# Shaping a minibinder for a GntR family regulator

The target is a GntR family transcriptional regulator.

Target sequence: MSLNQKIRGSTRAYSYELIKERILHLELKPGTKISEKEIADELEVSRTPVREAFMKLAEEELLDIIPQSGTIVSHINLEHVEEGRFMREKIEKEIVALACASFAEEFKFRLETNIAMQEVCMDKNNFYRLFELDEEFHQILFQGTGKMRTWKMLQQLNIPFNRLRILRLSEDINSEIIISQHKEIYQLIKERQTEQAMKVMEAHLRLVVVEQETVKAKYPHYFI

Starting binder: MDIVDALYRLYKKYIGTTDDPYEFFDNVIDEFREEAGDDYLIEVMYFDYDNPEDNTKTYAAEVVVVPADADEDDLDAAETYYVVFTKDLSNQ

The predicted pose of the binder on its target:
């Protein structure tokens, strides 16, 4: 199924995905005022699916619907970023330890091919696709250790953390280091080096602590 | 059908049988399509990039798989997989 075929499915799903993509791609910047009417006119759809999309996006911390003031693209909440980072760090250190103890060859194959594609996307400066491959790298670790229910729970709460990660990638901050750490984690899993793999994963997920100061200095109006 | 297992098995079957990355992909993808039959919609795109640090070139096939009976509204029905071939350029 092509992307165009998938988009033609439901007007509500189309409206939600397109608005979400614009927010995550930074085309609709944090703090931007938007209206259902303007978006519906631009997308050439009625207001009802747009309203439904706005409500779902507000539940996901991507829009703030402010009574009597309108709707704005949510600012990135650094306290929520840190909470997401904390959860990912603690859980993923244990996930990589499980992978060092037992990880099937087909999942090692998936990690290897994922890393190769990250290098393709870095070479082509496609930062959002690089973010998706980065997330998939981590997801494969959960899948290969039998923890996909945990992964899905984390994704419900990690939108602010992911928005910061997308922003740092759009600025090419640490893209080479991030991929290098993925390669190192993969090698340490193959070598069953549990303690070292946990330390690299911890350092990997702590990059955000330094990166948030750099991006906040560049885009102070994006944050709360 | 377990897509990851099928692609990995076919990768193992054909890796090392040719030095031509596109012949390798033809072998893997053609047999994968035969195994999938009419149960899946399969689209493939090809990419490559140079690795100047070790004088190699990586070729990749991006394989997008959608169950043929997937609901058009299920935006998560499509899954993406990769097959890669790295070629040593040192002998050029």
């Amino acid at each position: 199924m092509s992307l165009n075929q998938k988009i033609r499915g439901s007007t509500r799903a189309y409206s939600y995905e397109l608005i979400k993509e614009r927010i995550l791609h930074l085309e609709l910047k944090p703090g931007t005022k938007i209206s259902e009417k303007e978006i519906a006119d631009e997308l050439e759809v009625s207001r009802t699916p747009v309203r439904e999309a706005f409500m779902k996006l507000a539940e996901e911390e991507l829009l703030d619907i402010i009574p009597q003031s309108g709707t704005i693209v949510s600012h990135i909440n650094l306290e929520h970023v840190e909470e997401g980072r904390f959860m990912r760090e603690k859980i993923e250190k244990e996930i990589v330890a499980l992978a060092c103890a037992s990880f099937a060859e087909e999942f090692k194959f998936r990690l290897e091919t994922n890393i190769a594609m990250q290098e393709v996307c870095m070479d082509k400066n496609n930062f959002y696709r690089l973010f998706e491959l980065d997330e998939e790298f981590h997801q494969i670790l959960f899948q290969g250790t039998g923890k996909m229910r945990t992964w899905k729970m984390l994704q419900q709460l990690n939108i602010p953390f992911n928005r910061l990660r997308i922003l740092r990638l759009s600025e090419d901050i640490n893209s080479e280091i991030i991929i290098s750490q993925h390669k190192e984690i993969y090698q340490l899993i193959k070598e069953r080096q549990t303690e070292q793999a946990m330390k690299v994963m911890e350092a990997h997920l702590r990059l955000v602590v330094v990166e948030q100061e750099t991006v906040k200095a560049k885009y102070p109006h994006y944050f709360i | 059908m377990d897509i990851v297992d099928a692609l990995y098995r076919l990768y193992k079957k054909y890796i090392g049988t040719t030095d031509d990355p596109y012949e390798f992909f033809d072998n893997v993808i053609d047999e994968f399509r035969e195994e999938a039959g009419d149960d899946y919609l399969i689209e493939v795109m090809y990419f490559d990039y140079d690795n100047p640090e070790d004088n190699t070139k990586t070729y990749a096939a991006e394989v997008v798989v959608v169950p043929a009976d997937a609901d058009e509204d299920d935006l998560d029905a499509a899954e993406t997989y990769y097959v890669v071939f790295t070629k040593d350029l040192s002998n050029q």

Nothing here is measured in a laboratory: the structures and all effects on binding are computed predictions.

## The central strands and the first helix

The binder's Glu62, on its second strand, forms a salt bridge with target Arg129. True or false: with p.Glu62Asp, predicted binding falls below that of the template, the best design so far?

True, it is predicted to bind less well, and the mutant cannot be placed reliably on the target. Aspartate keeps the charge but is one carbon shorter, so it may struggle to reach the arginine.

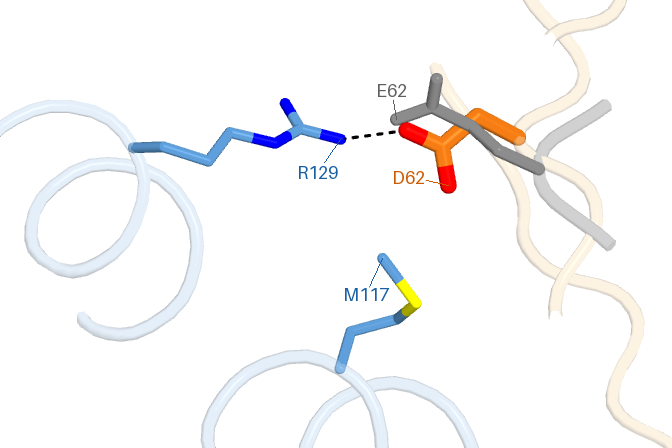
The p.Glu62Asp change near target Met117 and Arg129, with the old side chain gray, the new one orange and target residues blue. Here and below, any dashes link polar atoms that lie close in one sampled model; the text goes by what most predictions agree on, which may be fewer bonds.

Consider p.Val4Phe, in the binder's first helix, where valine rests against target Glu106 and Arg110. Does it raise, lower or preserve binding?

It lowers predicted binding, and no dependable arrangement of the complex emerges. A rigid aromatic ring may be too bulky here.

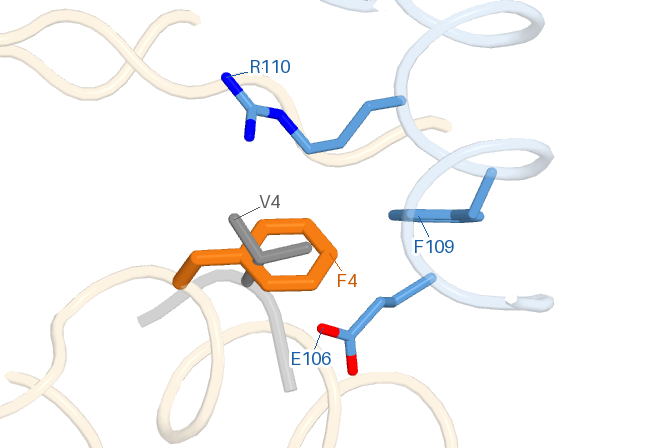
The p.Val4Phe change beside target Glu106, Phe109 and Arg110.

On the binder's third strand, Val84 lies against target Thr113. Is p.Val84Tyr likely to make the binder stickier?

No, it is expected to be less sticky. Its placement is uncertain, but tyrosine plausibly crowds a spot where the strand runs close to the target helix.

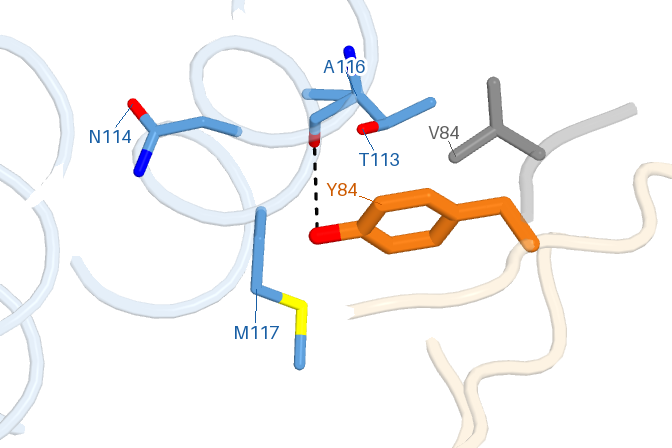
The p.Val84Tyr change with target Thr113, Asn114, Ala116 and Met117.

The binder's Tyr11, in the first helix, touches target Phe109. Where does p.Tyr11Glu land relative to the template?

Below it in predicted binding, with no trustworthy picture of its contacts. A charged carboxylate is probably a poor substitute for a ring against phenylalanine.

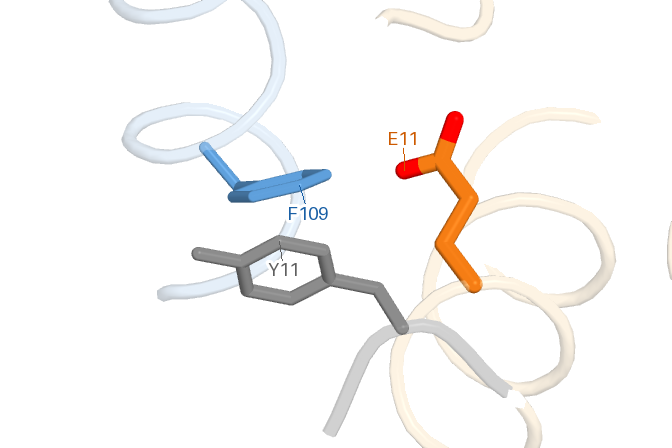
The p.Tyr11Glu change next to target Phe109.

Return to the binder's Val4 and its target neighbours, Glu106 and Arg110. Is there any binding penalty from p.Val4Leu?

None; the prediction is a large bonus, and this mutant becomes the template. Leucine keeps those neighbours and also reaches target Phe107 and Phe109. Longer than valine and more pliable than phenylalanine, it seems to fill a hydrophobic hollow without crowding it.

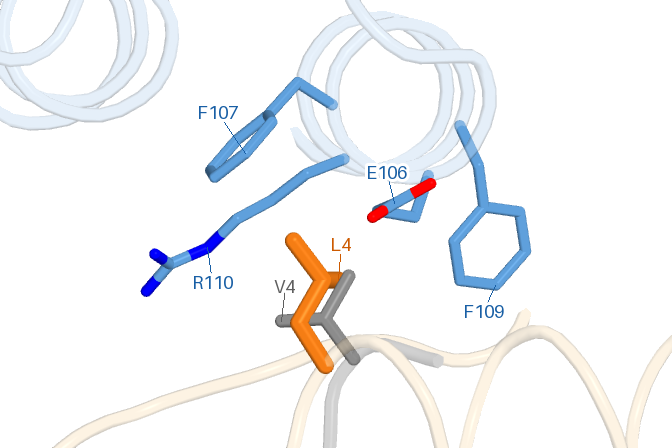
The p.Val4Leu change among target Glu106, Phe107, Phe109 and Arg110.

With p.Tyr11His, the binder's tyrosine against target Phe109 gives way to histidine. Should we worry about binding?

No, predicted binding is about the same, and the template keeps tyrosine. Histidine still meets Phe109, while binder Phe47 gains contact with target Val120. Given the glutamate result, a flat ring may be what matters at position 11.

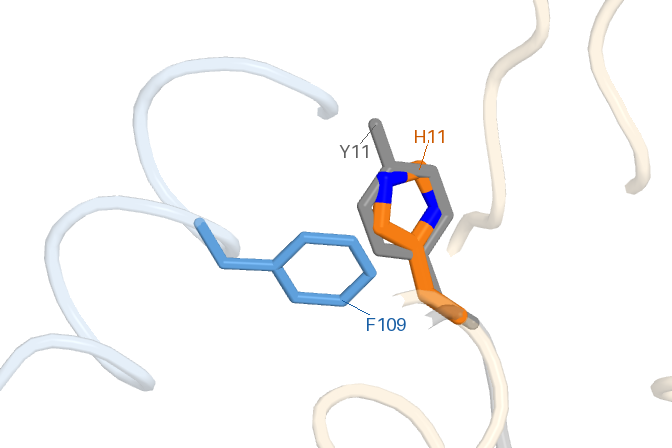
The p.Tyr11His change next to target Phe109.

## Facing the target's amino-terminal region

Val64, on the binder's second strand, touches target Leu3. True or false: p.Val64Ser binds less well than the template?

False; it is predicted to bind about as well, and valine stays. Serine has no consistent target partner, but binder Phe47 picks up target Val120, and binder Leu75 picks up target Glu17. The lost contact may be minor, or offset by these.

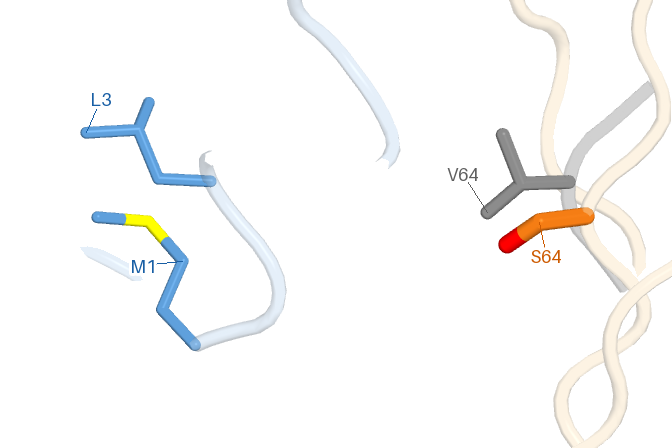
The p.Val64Ser change near target Met1 and Leu3.

Take p.Leu75Val, in a binder loop where leucine leans on target Ala13 and Tyr16. Does binding rise, fall or hold?

It holds in the prediction, leaving the template as it is. The shorter valine reaches only Ala13, which suggests that the Tyr16 contact adds little.

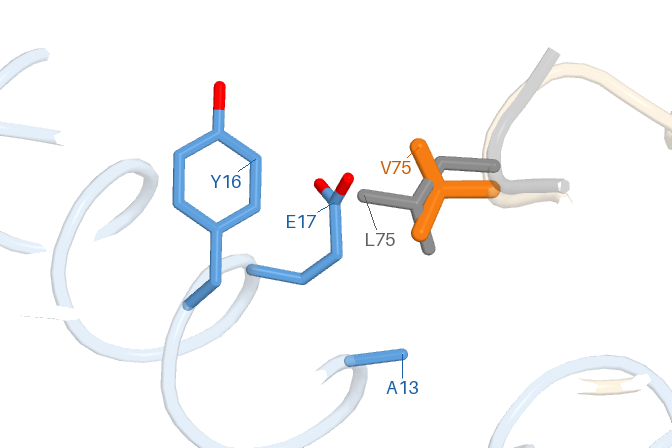
The p.Leu75Val change with target Ala13, Tyr16 and Glu17.

## Around target Glu106

Asp5, in the binder's first helix, sits near target Glu106, which is also negative. Is p.Asp5Lys likely to tighten the binder's grip?

Yes, tighter binding is predicted, and lysine joins the template. It lies against Glu106 without a modelled salt bridge, so the gain probably reflects relief from repulsion between like charges.

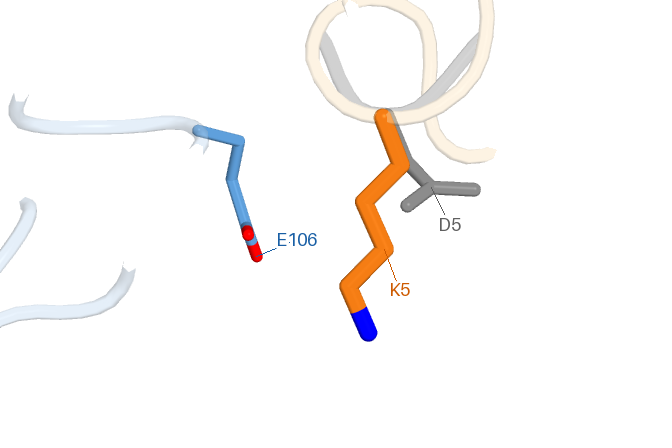
The p.Asp5Lys change beside target Glu106.

The binder's Leu4 nestles among target Glu106, Phe107, Phe109 and Arg110. How does p.Leu4Arg rank against the template?

Far below it in predicted binding, and the mutant finds no convincing position on the target. Although Glu106 offers an opposite charge, arginine would likely bury its own charge against the phenylalanines, close to the positive Arg110.

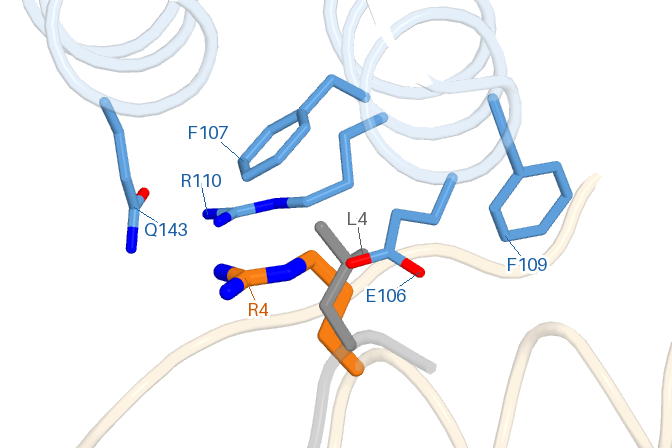
The p.Leu4Arg change among target Glu106, Phe107, Phe109, Arg110 and Gln143.

## Across the binder's sheet

Leu41, on the binder's first strand, contacts target Leu3 and Lys6. Does p.Leu41Tyr cost any binding?

No cost is predicted, and no bonus either, so leucine stays. Tyrosine makes no lasting contact, while binder Val64 now meets target Leu3. This part of the interface appears forgiving.

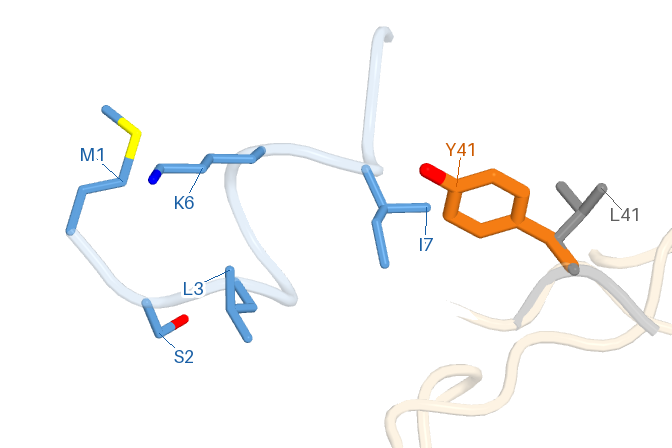
The p.Leu41Tyr change near target Met1, Ser2, Leu3, Lys6 and Ile7.

In the template, binder Val84 sits against target Thr113 and Ala116. Is p.Val84Ser cause for concern?

Yes, binding is predicted to worsen. Serine only grazes those residues. Since tyrosine also fares worse, the site seems to suit a compact, nonpolar side chain; valine's preference for strands may help too.

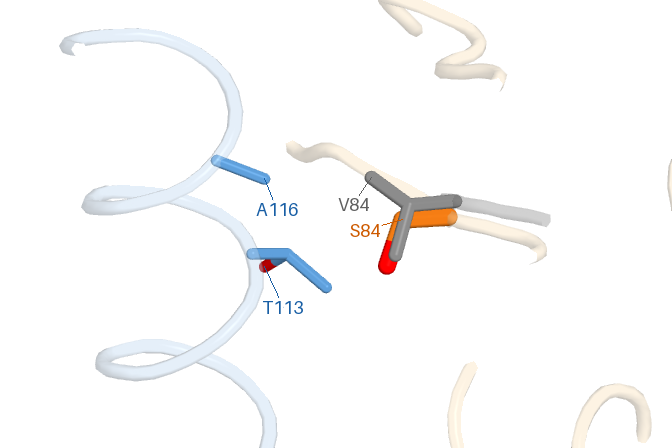
The p.Val84Ser change facing target Thr113 and Ala116.

Tyr49, on the binder's first strand, lies against target Glu119, Val120 and Asp123. True or false: p.Tyr49Lys weakens binding?

False; predicted binding improves, and this mutant becomes the template. Lysine touches the same residues, so the contacts alone do not explain the gain. Its positive tip plausibly complements the acidic Glu119 and Asp123 while its hydrocarbon stem covers Val120.

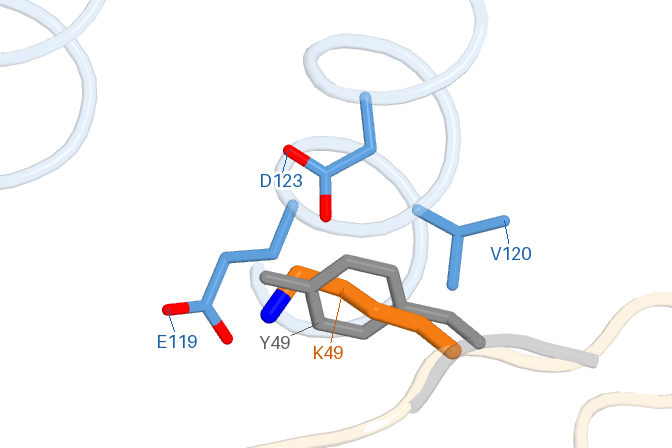
The p.Tyr49Lys change with target Glu119, Val120 and Asp123.

## The helix face, a loop and the third strand

Consider p.Tyr8Thr, in the binder's first helix, where tyrosine spans target Glu105, Glu106 and Phe109. Does it strengthen, weaken or preserve binding?

It weakens predicted binding sharply. Threonine retains Glu106 and Phe109 but loses Glu105. Elsewhere, binder Asp2 comes near the like-charged Glu106, and binder Glu72 parts from target Ser10. A small, beta-branched residue probably covers less surface and suits the helix less well.

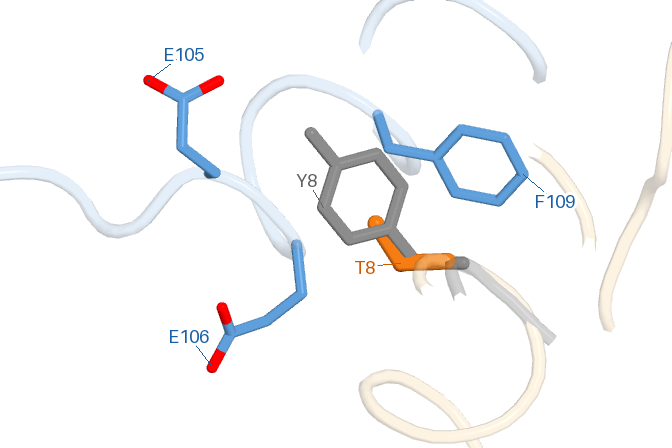
The p.Tyr8Thr change beside target Glu105, Glu106 and Phe109.

Ala78, in a binder loop, just brushes target Ile7. Would p.Ala78Ile make the binder stickier?

No, predicted binding is essentially unchanged, and alanine stays. Isoleucine finds no regular partner. Binder Leu41 also loses target Lys6, and binder Glu43 and Val66 lose target Leu3, again suggesting that these contacts carry little weight.

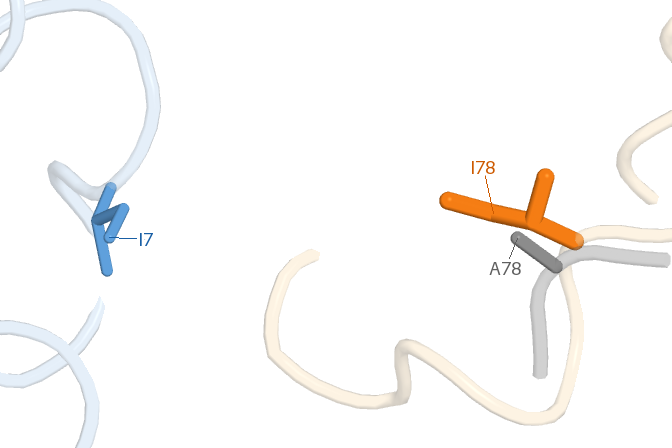
The p.Ala78Ile change near target Ile7.

Tyr82, on the binder's third strand, presses against target Thr113, Met117 and Leu133 and hydrogen-bonds to Arg129. Where does p.Tyr82Trp land relative to the template?

Far below it, according to the prediction. Tryptophan keeps Met117 and Leu133 but loses Thr113 and the hydrogen bond. Binder Phe47 and Glu72 also lose target Val120 and Ser10, respectively. The missing hydroxyl and the larger ring, which may shift the sheet, could both contribute.

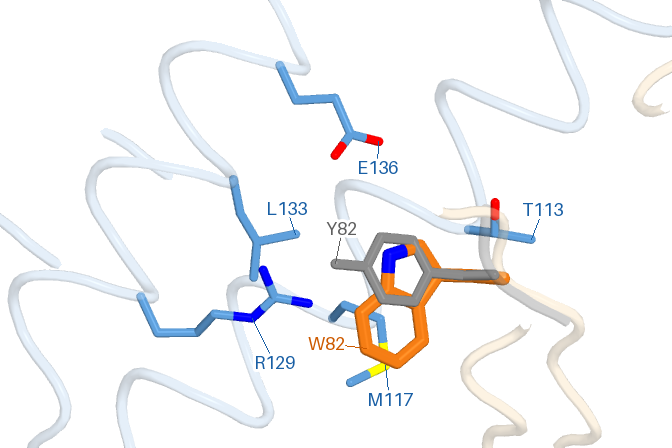
The p.Tyr82Trp change among target Thr113, Met117, Arg129, Leu133 and Glu136.

## The interface as a whole

The best design combines p.Val4Leu, p.Asp5Lys and p.Tyr49Lys. It is predicted to bind far better than the start, with a confidently modelled interface.

Final binder: MDILKALYRLYKKYIGTTDDPYEFFDNVIDEFREEAGDDYLIEVMYFDKDNPEDNTKTYAAEVVVVPADADEDDLDAAETYYVVFTKDLSNQ

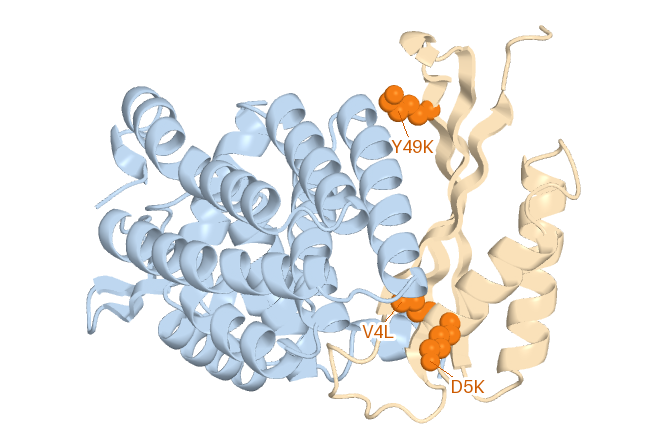
The final complex, with the target pale blue, the binder pale orange and side chains that differ from the start as orange spheres.

What does this target want from a binder? Along the binder's first helix, the predictions favor leucine at position 4, reaching target Phe107 and Phe109, a broad tyrosine at 8, and a ring such as tyrosine or histidine at 11. On the sheet, they favor compact valine at 84, with Tyr82 and the full reach of Glu62 engaging target Arg129. They also favor lysine at binder positions 5 and 49, opposite the target's acidic patches.

Binder positions 41, 64, 75 and 78, facing the target's amino-terminal region, tolerate the changes tried without benefiting. The predictions argue against a large ring or positive charge at 4, acidic residues at 5 or 11, shorter side chains at 8, 62 or 84, and extra bulk at 82 or 84.